Nanobody mutants against a putative conserved secreted protein from Synechococcus

The target is a putative conserved secreted protein from an unclassified Synechococcus, or possibly one domain of it.

Target sequence: MKLFNFLSASAVVGAALFTSSSVEARPHLYTGVFGYSGNLEECIGGAKTLLKTNGFNKSLEVDKKERMAYVTAYHENEYMVVEIGCDQKLGVTYLAVSGLDNDTTYKIYSKLYGSEW

Starting nanobody, numbered sequentially along the chain: QVQLVESGGGSVQAGGSLRLSCAASGSTDSLEMMAWFRQAPGKGREGVAVINSKTNYADAVKGRFTISQDNAKNTLYLQMNSLKPEDTAMYYCAASNLKLIYITFIRENWFSYWGQGTQVTVSS

In silico complex, binder last:
């Protein structure tokens, strides 16, 4: 039982009731796309630095394909994950940020979106 | 949406100068970058210069062309000095809501809004 909202016995005289509830994971997702042209390794390196600088150090993974790469990491302190994709063929990068708390997720998304790297 | 109108094209002898202008109107507040492209007869359209928080140029025009912007008027400029016959082309203004991260060359597919073009002819 993770949460109590009301105490039933006190409801006769106005006491709070406590209930247990299941927590349903409802992650928020923010995405952005950027223009990119150049060396794939430089894009990967910039993405890794941006993520690490912003607290995304947990389980950092680079999945590299021929002309594409994905850099994915979890935040150290928040329930959040980020992925930055580098698509050298199409000449774009993308940013996806997901997390359980909307205000925190949007704040961090906005910081990453506005960063130059 | 966004409308772009180029002006300032014309004919000039090699070594001469021209200044192109591009007036942007409509929903310009969301624009993140603007650029000049050119297309010579029988060739593909190529990027010439782009401006966002910084500038980038095609190698063929570096040191001769300068891209600039007047944000108060939503006007893009291209100052073209030391013109060569090889600069003869239709010049297009382009704009995008797309932010740029890293640029080694200017890509046409970044741009959603295009002007009608203005002709530049450089005679030897």
């Amino acid at each position: 039982m993770k949460l109590f909202n009301f105490l039933s016995a006190s409801a006769v005289v106005g006491a709070a009731l406590f209930t247990s509830s299941s927590v349903e994971a409802r992650p928020h997702l923010y995405t952005g796309v950027f223009g990119y042209s150049g060396n794939l390794e430089e894009c990967i390196g910039g993405a890794k630095t941006l993520l690490k600088t912003n607290g995304f150090n947990k389980s950092l993974e680079v999945d590299k394909k021929e002309r594409m790469a994905y850099v994915t990491a979890y935040h150290e302190n928040e329930y959040m994950v980020v992925e930055i994709g580098c698509d050298q063929k199409l000449g774009v990068t993308y940013l996806a940020v997901s997390g359980l708390d909307n205000d925190t997720t949007y704040k961090i998304y906005s910081k990453l979106y506005g960063s130059e790297w | 949406q966004v409308q772009l109108v180029e002006s300032g094209g014309g004919s000039v002898q090699a070594g001469g100068s021209l200044r192109l202008s591009c007036a942007a109107s409509g929903s310009t507040d969301s624009l993140e970058m603007m650029a000049w492209f050119r297309q010579a007869p029988g060739k593909g359209r190529e990027g010439v210069a782009v401006i966002n928080s910084k500038t980038n140029y095609a190698d063929a025009v570096k040191g001769r062309f300068t891209i600039s912007q007047d944000n108060a008027k939503n006007t893009l400029y291209l100052q073209m000095n030391s013109l060569k016959p090889e600069d003869t082309a239709m010049y297009y203004c382009a704009a995008s809501n797309l932010k740029l991260i890293y640029i080694t060359f200017i890509r046409e597919n970044w741009f959603s809004y295009w002007g009608q073009g203005t002709q530049v002819t450089v005679s030897s």

Nothing here is measured in an assay: all structures and effects on binding are computed predictions.

Mutant 1. If you change K to N at position 99 of the binder, predicted binding drops sharply against the reference (the best design so far, here the starting one). K99, in CDR3, lies against target F34 and Y113 and shares a backbone hydrogen bond with G35. The mutant cannot be placed reliably, perhaps because asparagine lacks the long hydrocarbon stem that lysine offers those rings.

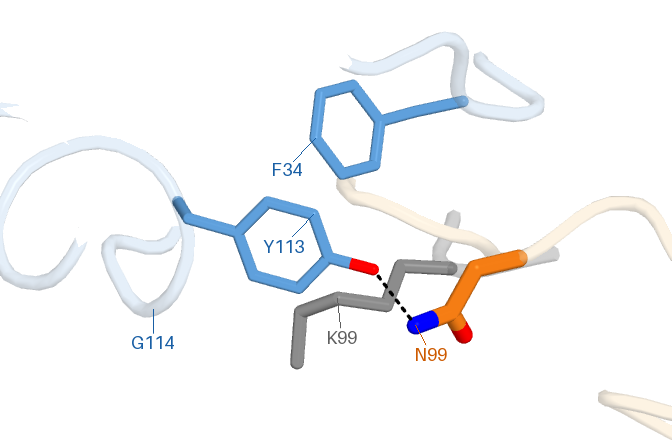
K to N at position 99 near target F34, Y113 and G114, with the old side chain gray, the new one orange and target residues blue. Dashes in these pictures mark polar contacts in a single prediction; the text goes by what most predictions agree on, which may be fewer bonds.

Mutant 2. With I to P at position 101, predicted binding suffers badly. The binder's I101 rests against target F34 and W117 and hydrogen bonds to G35, backbone to backbone. No dependable binding mode emerges with proline, whose rigid ring and missing amide hydrogen probably disrupt pairing with this target strand.

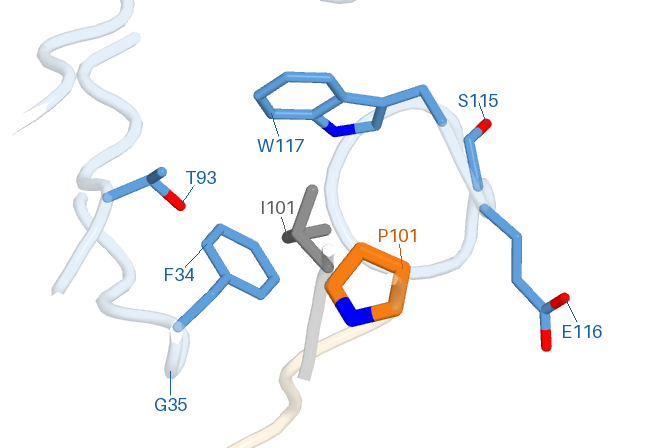
I to P at position 101, overlaid on the earlier pose, near target F34, G35 and W117.

Mutant 3. Computed for F to H at position 105: tighter binding. Both residues touch target S37 and hydrogen bond to it through their backbone. Elsewhere, binder I101 gains contact with target Y36, while binder T104 loses its backbone-to-backbone bond with S37. A smaller, more polar ring may suit this serine-containing loop, though the contacts don't settle it. This mutant becomes the reference.

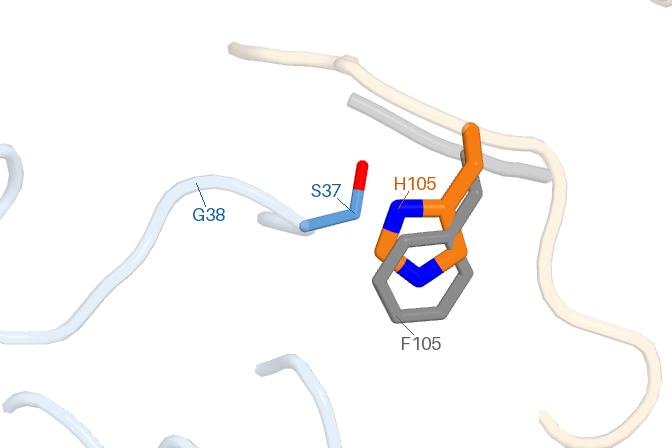
F to H at position 105 beside target S37 and G38.

Mutant 4. If you swap I to M at position 103, predicted binding stays about where it is. Either side chain only grazes target S37, so methionine's extra reach and flexibility seem to find no use. The reference keeps I103.

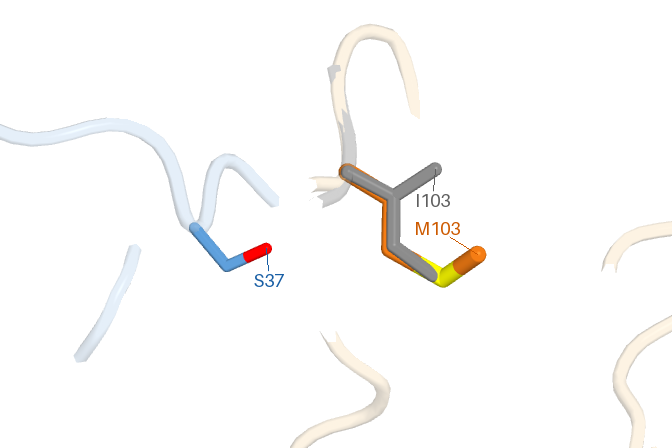
I to M at position 103 beside target S37.

Mutant 5. As for L to S at position 98, modelled binding suffers heavily. The binder's L98 covers target V33, F34 and G35, a nonpolar stretch of strand. Serine is small and polar, so it likely leaves that patch uncovered, and the complex is no longer predicted with any certainty.

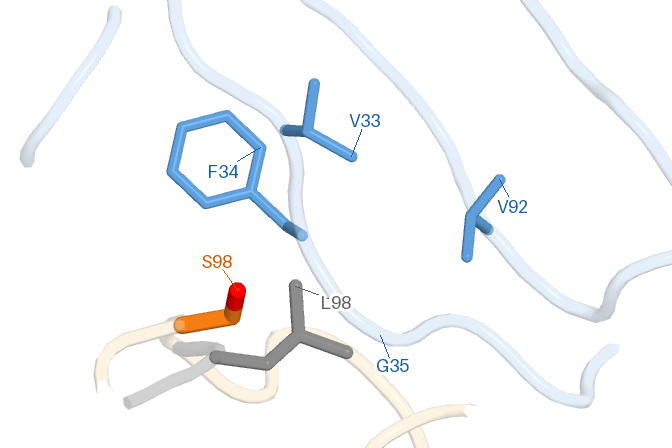
L to S at position 98 near target V33, F34 and G35.

Mutant 6. The prediction for W to T at position 110 is much weaker binding. The binder's W110 spreads across target G35, Y36 and S37 and hydrogen bonds to the backbone of G91. The mutant has no reliable placement, presumably because threonine offers neither the broad ring nor the reach for that bond.

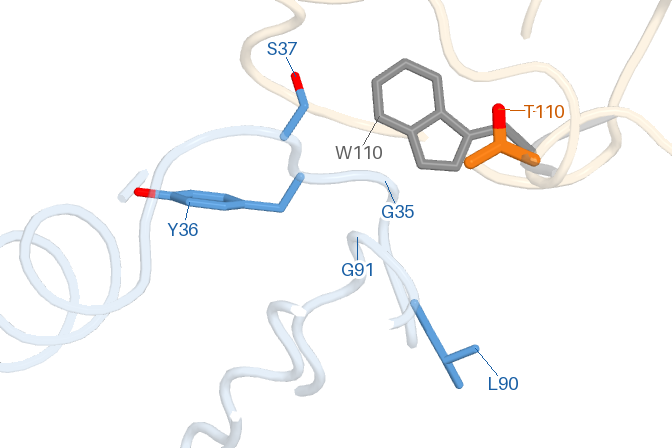
W to T at position 110, overlaid on the earlier pose, near target G35, Y36, S37 and G91.

Mutant 7. Make I to T at position 103, and expected binding hardly moves. Threonine brushes target S37 as lightly as isoleucine does, which suggests this peripheral spot tolerates some polarity. The reference is unchanged.

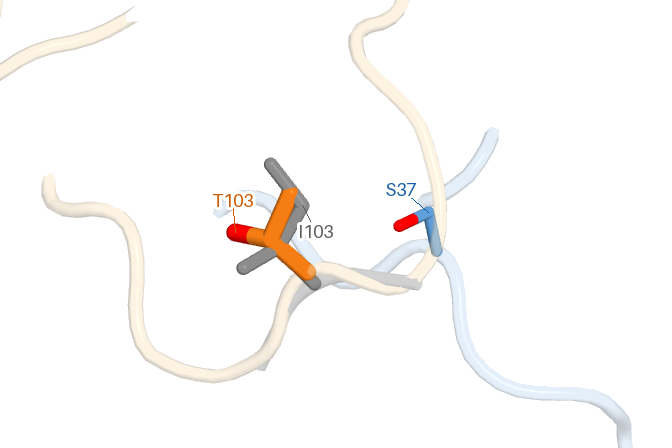
I to T at position 103 beside target S37.

Mutant 8. For I to V at position 101, predicted binding suffers. Valine keeps target F34, W117 and the G35 backbone bond, but misses Y36 and T93, which isoleucine reaches in the reference. Binder L98 also slips off F34 and G35, and binder T104 trades one hydrogen bond to S37 for another. Isoleucine's extra carbon seems to help fill this largely aromatic site and seat the loop.

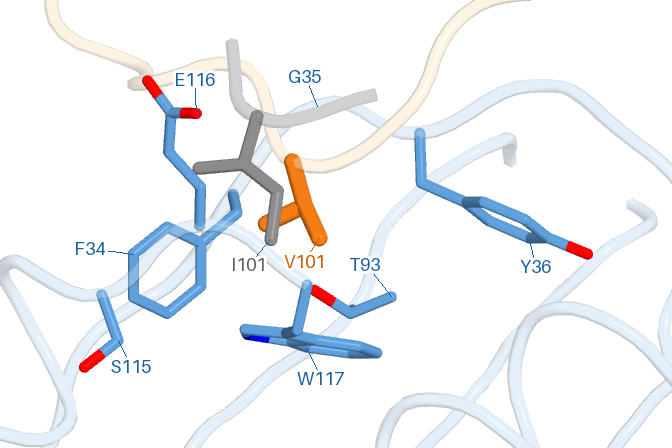
I to V at position 101 among target F34, Y36, T93 and W117.

Mutant 9. Computed for I to V at position 103: stronger binding. Valine, like isoleucine, only skims target S37, so the contacts don't explain the gain. An effect on the shape of CDR3 is possible. V103 joins H105 in the reference.

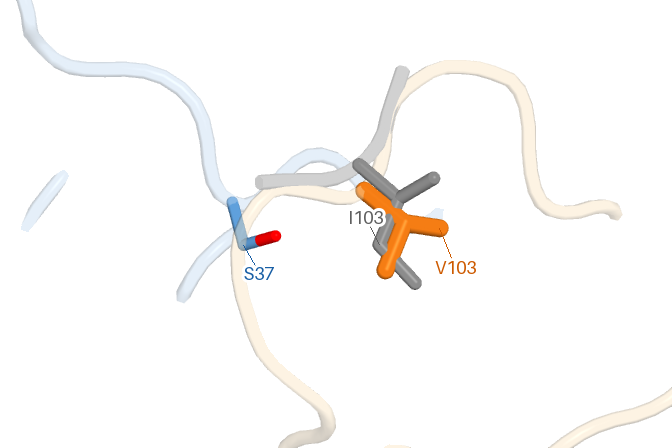
I to V at position 103 beside target S37.

Mutant 10. If you make Y to G at position 102, predicted binding goes down. The binder's Y102 sits against target Y36, G38 and E42 and hydrogen bonds to E42. Glycine retains only the backbone bond with S37, so the ring and its hydroxyl appear to add something that backbone pairing cannot.

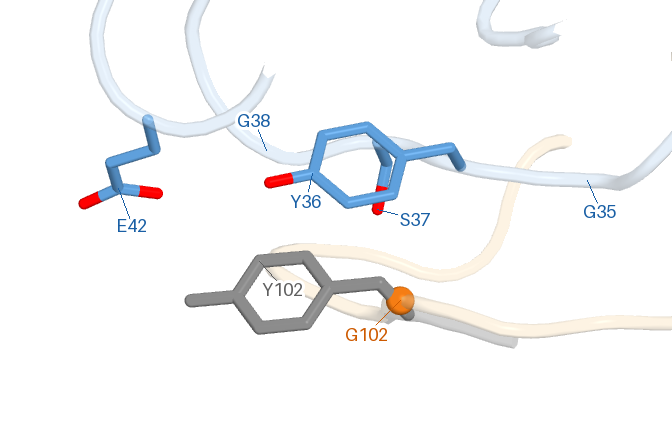
Y to G at position 102 near target Y36, S37, G38 and E42.

Mutant 11. With K to Y at position 54, in CDR2, modelled binding suffers severely. Both residues make only marginal contact with target E116, which doesn't account for so large a drop. Losing a positive charge near that glutamate may matter, as may tyrosine's bulk.

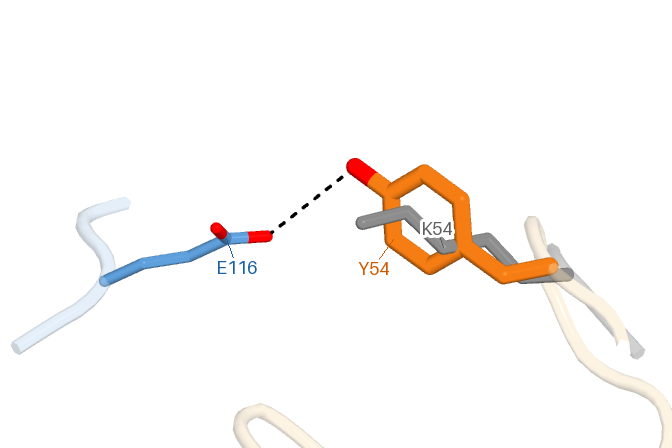
K to Y at position 54 near target E116.

Mutant 12. The computed result for R to E at position 107 is essentially unaltered binding. The binder's R107 touches target S37, L90 and G91 and hydrogen bonds to the backbones of K89 and L90. Glutamate gives all that up except a faint touch on S37. Arginine's contacts apparently add little overall, perhaps because water competes well for such bonds. The reference keeps R107.

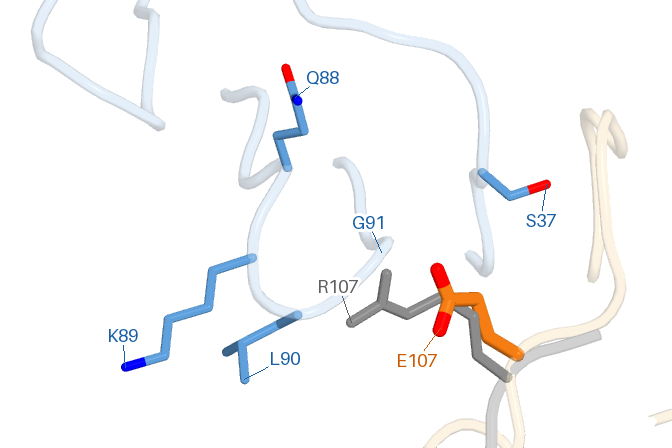
R to E at position 107 near target S37, K89, L90 and G91.

Mutant 13. If you put in L to H at position 100, predicted binding falls steeply. The binder's L100 lies against target G35, where the lack of a side chain leaves the strand's backbone exposed. Histidine gives no trustworthy binding mode, possibly because a stiff, polar ring fits poorly in so close an approach.

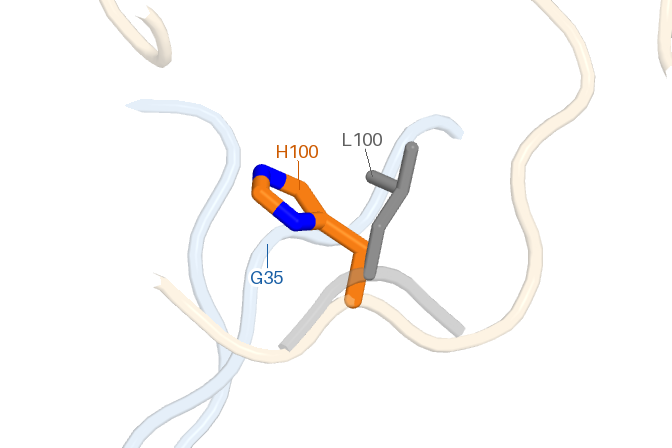
L to H at position 100 beside target G35.

Mutant 14. As for V to G at position 103, expected binding suffers greatly. Contact with target S37 is minimal either way, but the binder's neighboring residues shift: T104 loses its bond to the S37 backbone, R107 loses contact with S37 and G91, and Y102 gains contact with S37. Since I, M, T and V are all tolerated here, glycine probably makes the loop too flexible.

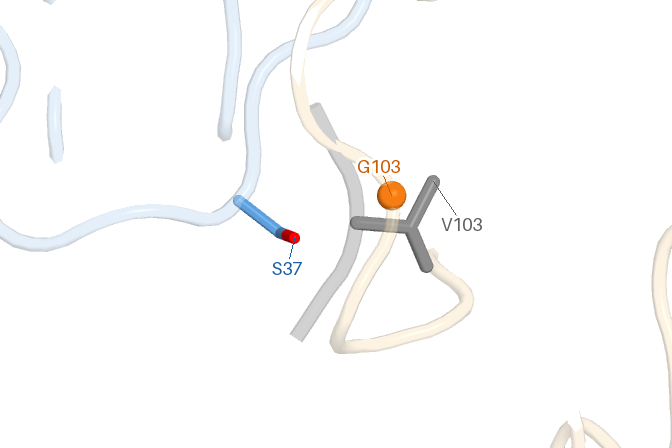
V to G at position 103 beside target S37.

Mutant 15. Computed for I to P at position 101, now alongside V103 and H105: far weaker binding. In this reference I101 touches target F34, Y36, T93 and W117 and pairs with the G35 backbone. The proline mutant again cannot be positioned reliably, consistent with a backbone problem that the carried mutations don't relieve.

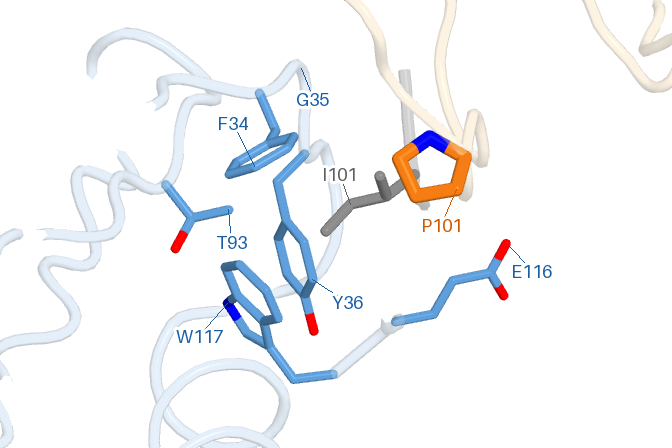
I to P at position 101, overlaid on the earlier pose, among target F34, G35, Y36, T93 and W117.

Mutant 16. If you revert H to F at position 105, predicted binding goes down. Both residues touch target S37 and keep the backbone bond to it, so the contacts give no reason. Still, histidine is favored with either I or V at binder position 103.

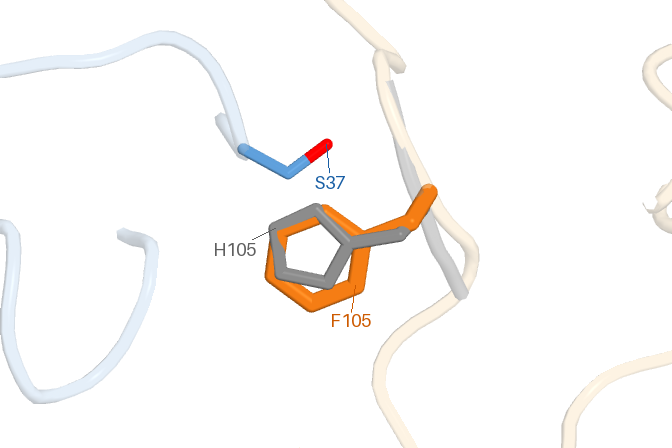
H to F at position 105 beside target S37.

Mutant 17. With L to F at position 98, modelled binding suffers badly. Phenylalanine keeps target V33 but loses F34 and G35. As serine also fares poorly, the site seems to need leucine's size and shape as well as a nonpolar surface.

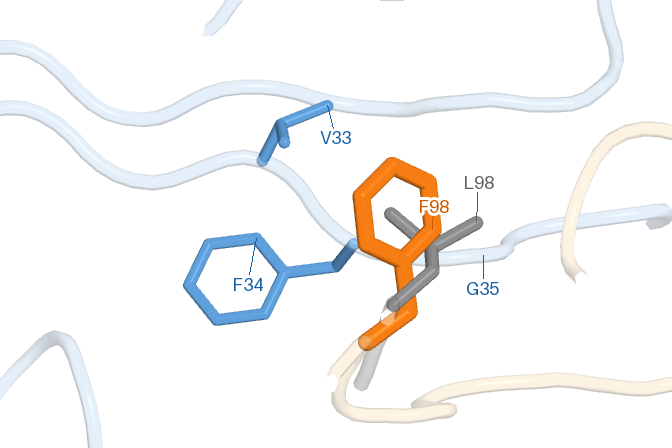
L to F at position 98 near target V33, F34 and G35.

The best design overall is mutant 9, which carries F to H at position 105 and I to V at position 103. It is predicted to bind far better than the start, with moderate confidence in the modelled interface.

Final sequence: QVQLVESGGGSVQAGGSLRLSCAASGSTDSLEMMAWFRQAPGKGREGVAVINSKTNYADAVKGRFTISQDNAKNTLYLQMNSLKPEDTAMYYCAASNLKLIYVTHIRENWFSYWGQGTQVTVSS

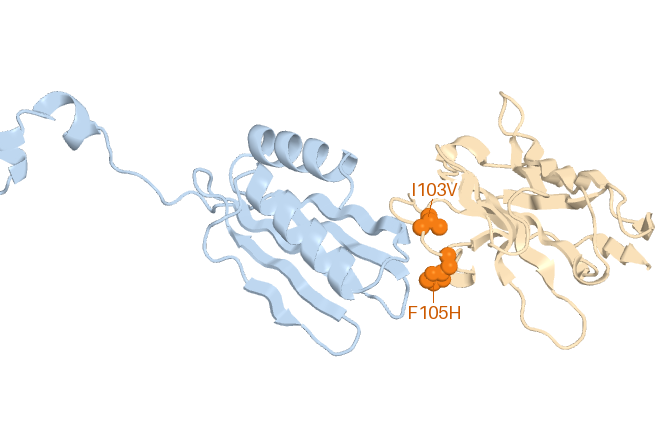
The final complex, with the target pale blue, the binder pale orange and the side chains that differ from the start as orange spheres.

The predictions favor a CDR3 that runs along target V33 to S37, pairing its backbone with G35 and S37. On the binder, they favor leucine at 98 and 100 against the strand, lysine's long chain at 99 by target F34 and Y113, and isoleucine at 101 among F34, Y36, T93 and W117. They also favor tyrosine at 102 reaching target E42, and tryptophan's broad ring at 110 over G35 to S37.

At the binder's edges, the predictions prefer valine at 103, histidine over phenylalanine at 105 and lysine over tyrosine at 54, while 107 tolerates a charge reversal. They argue against proline at 101, glycine at 102 or 103, smaller side chains at 98, 99, 101 or 110, and rings in place of either leucine.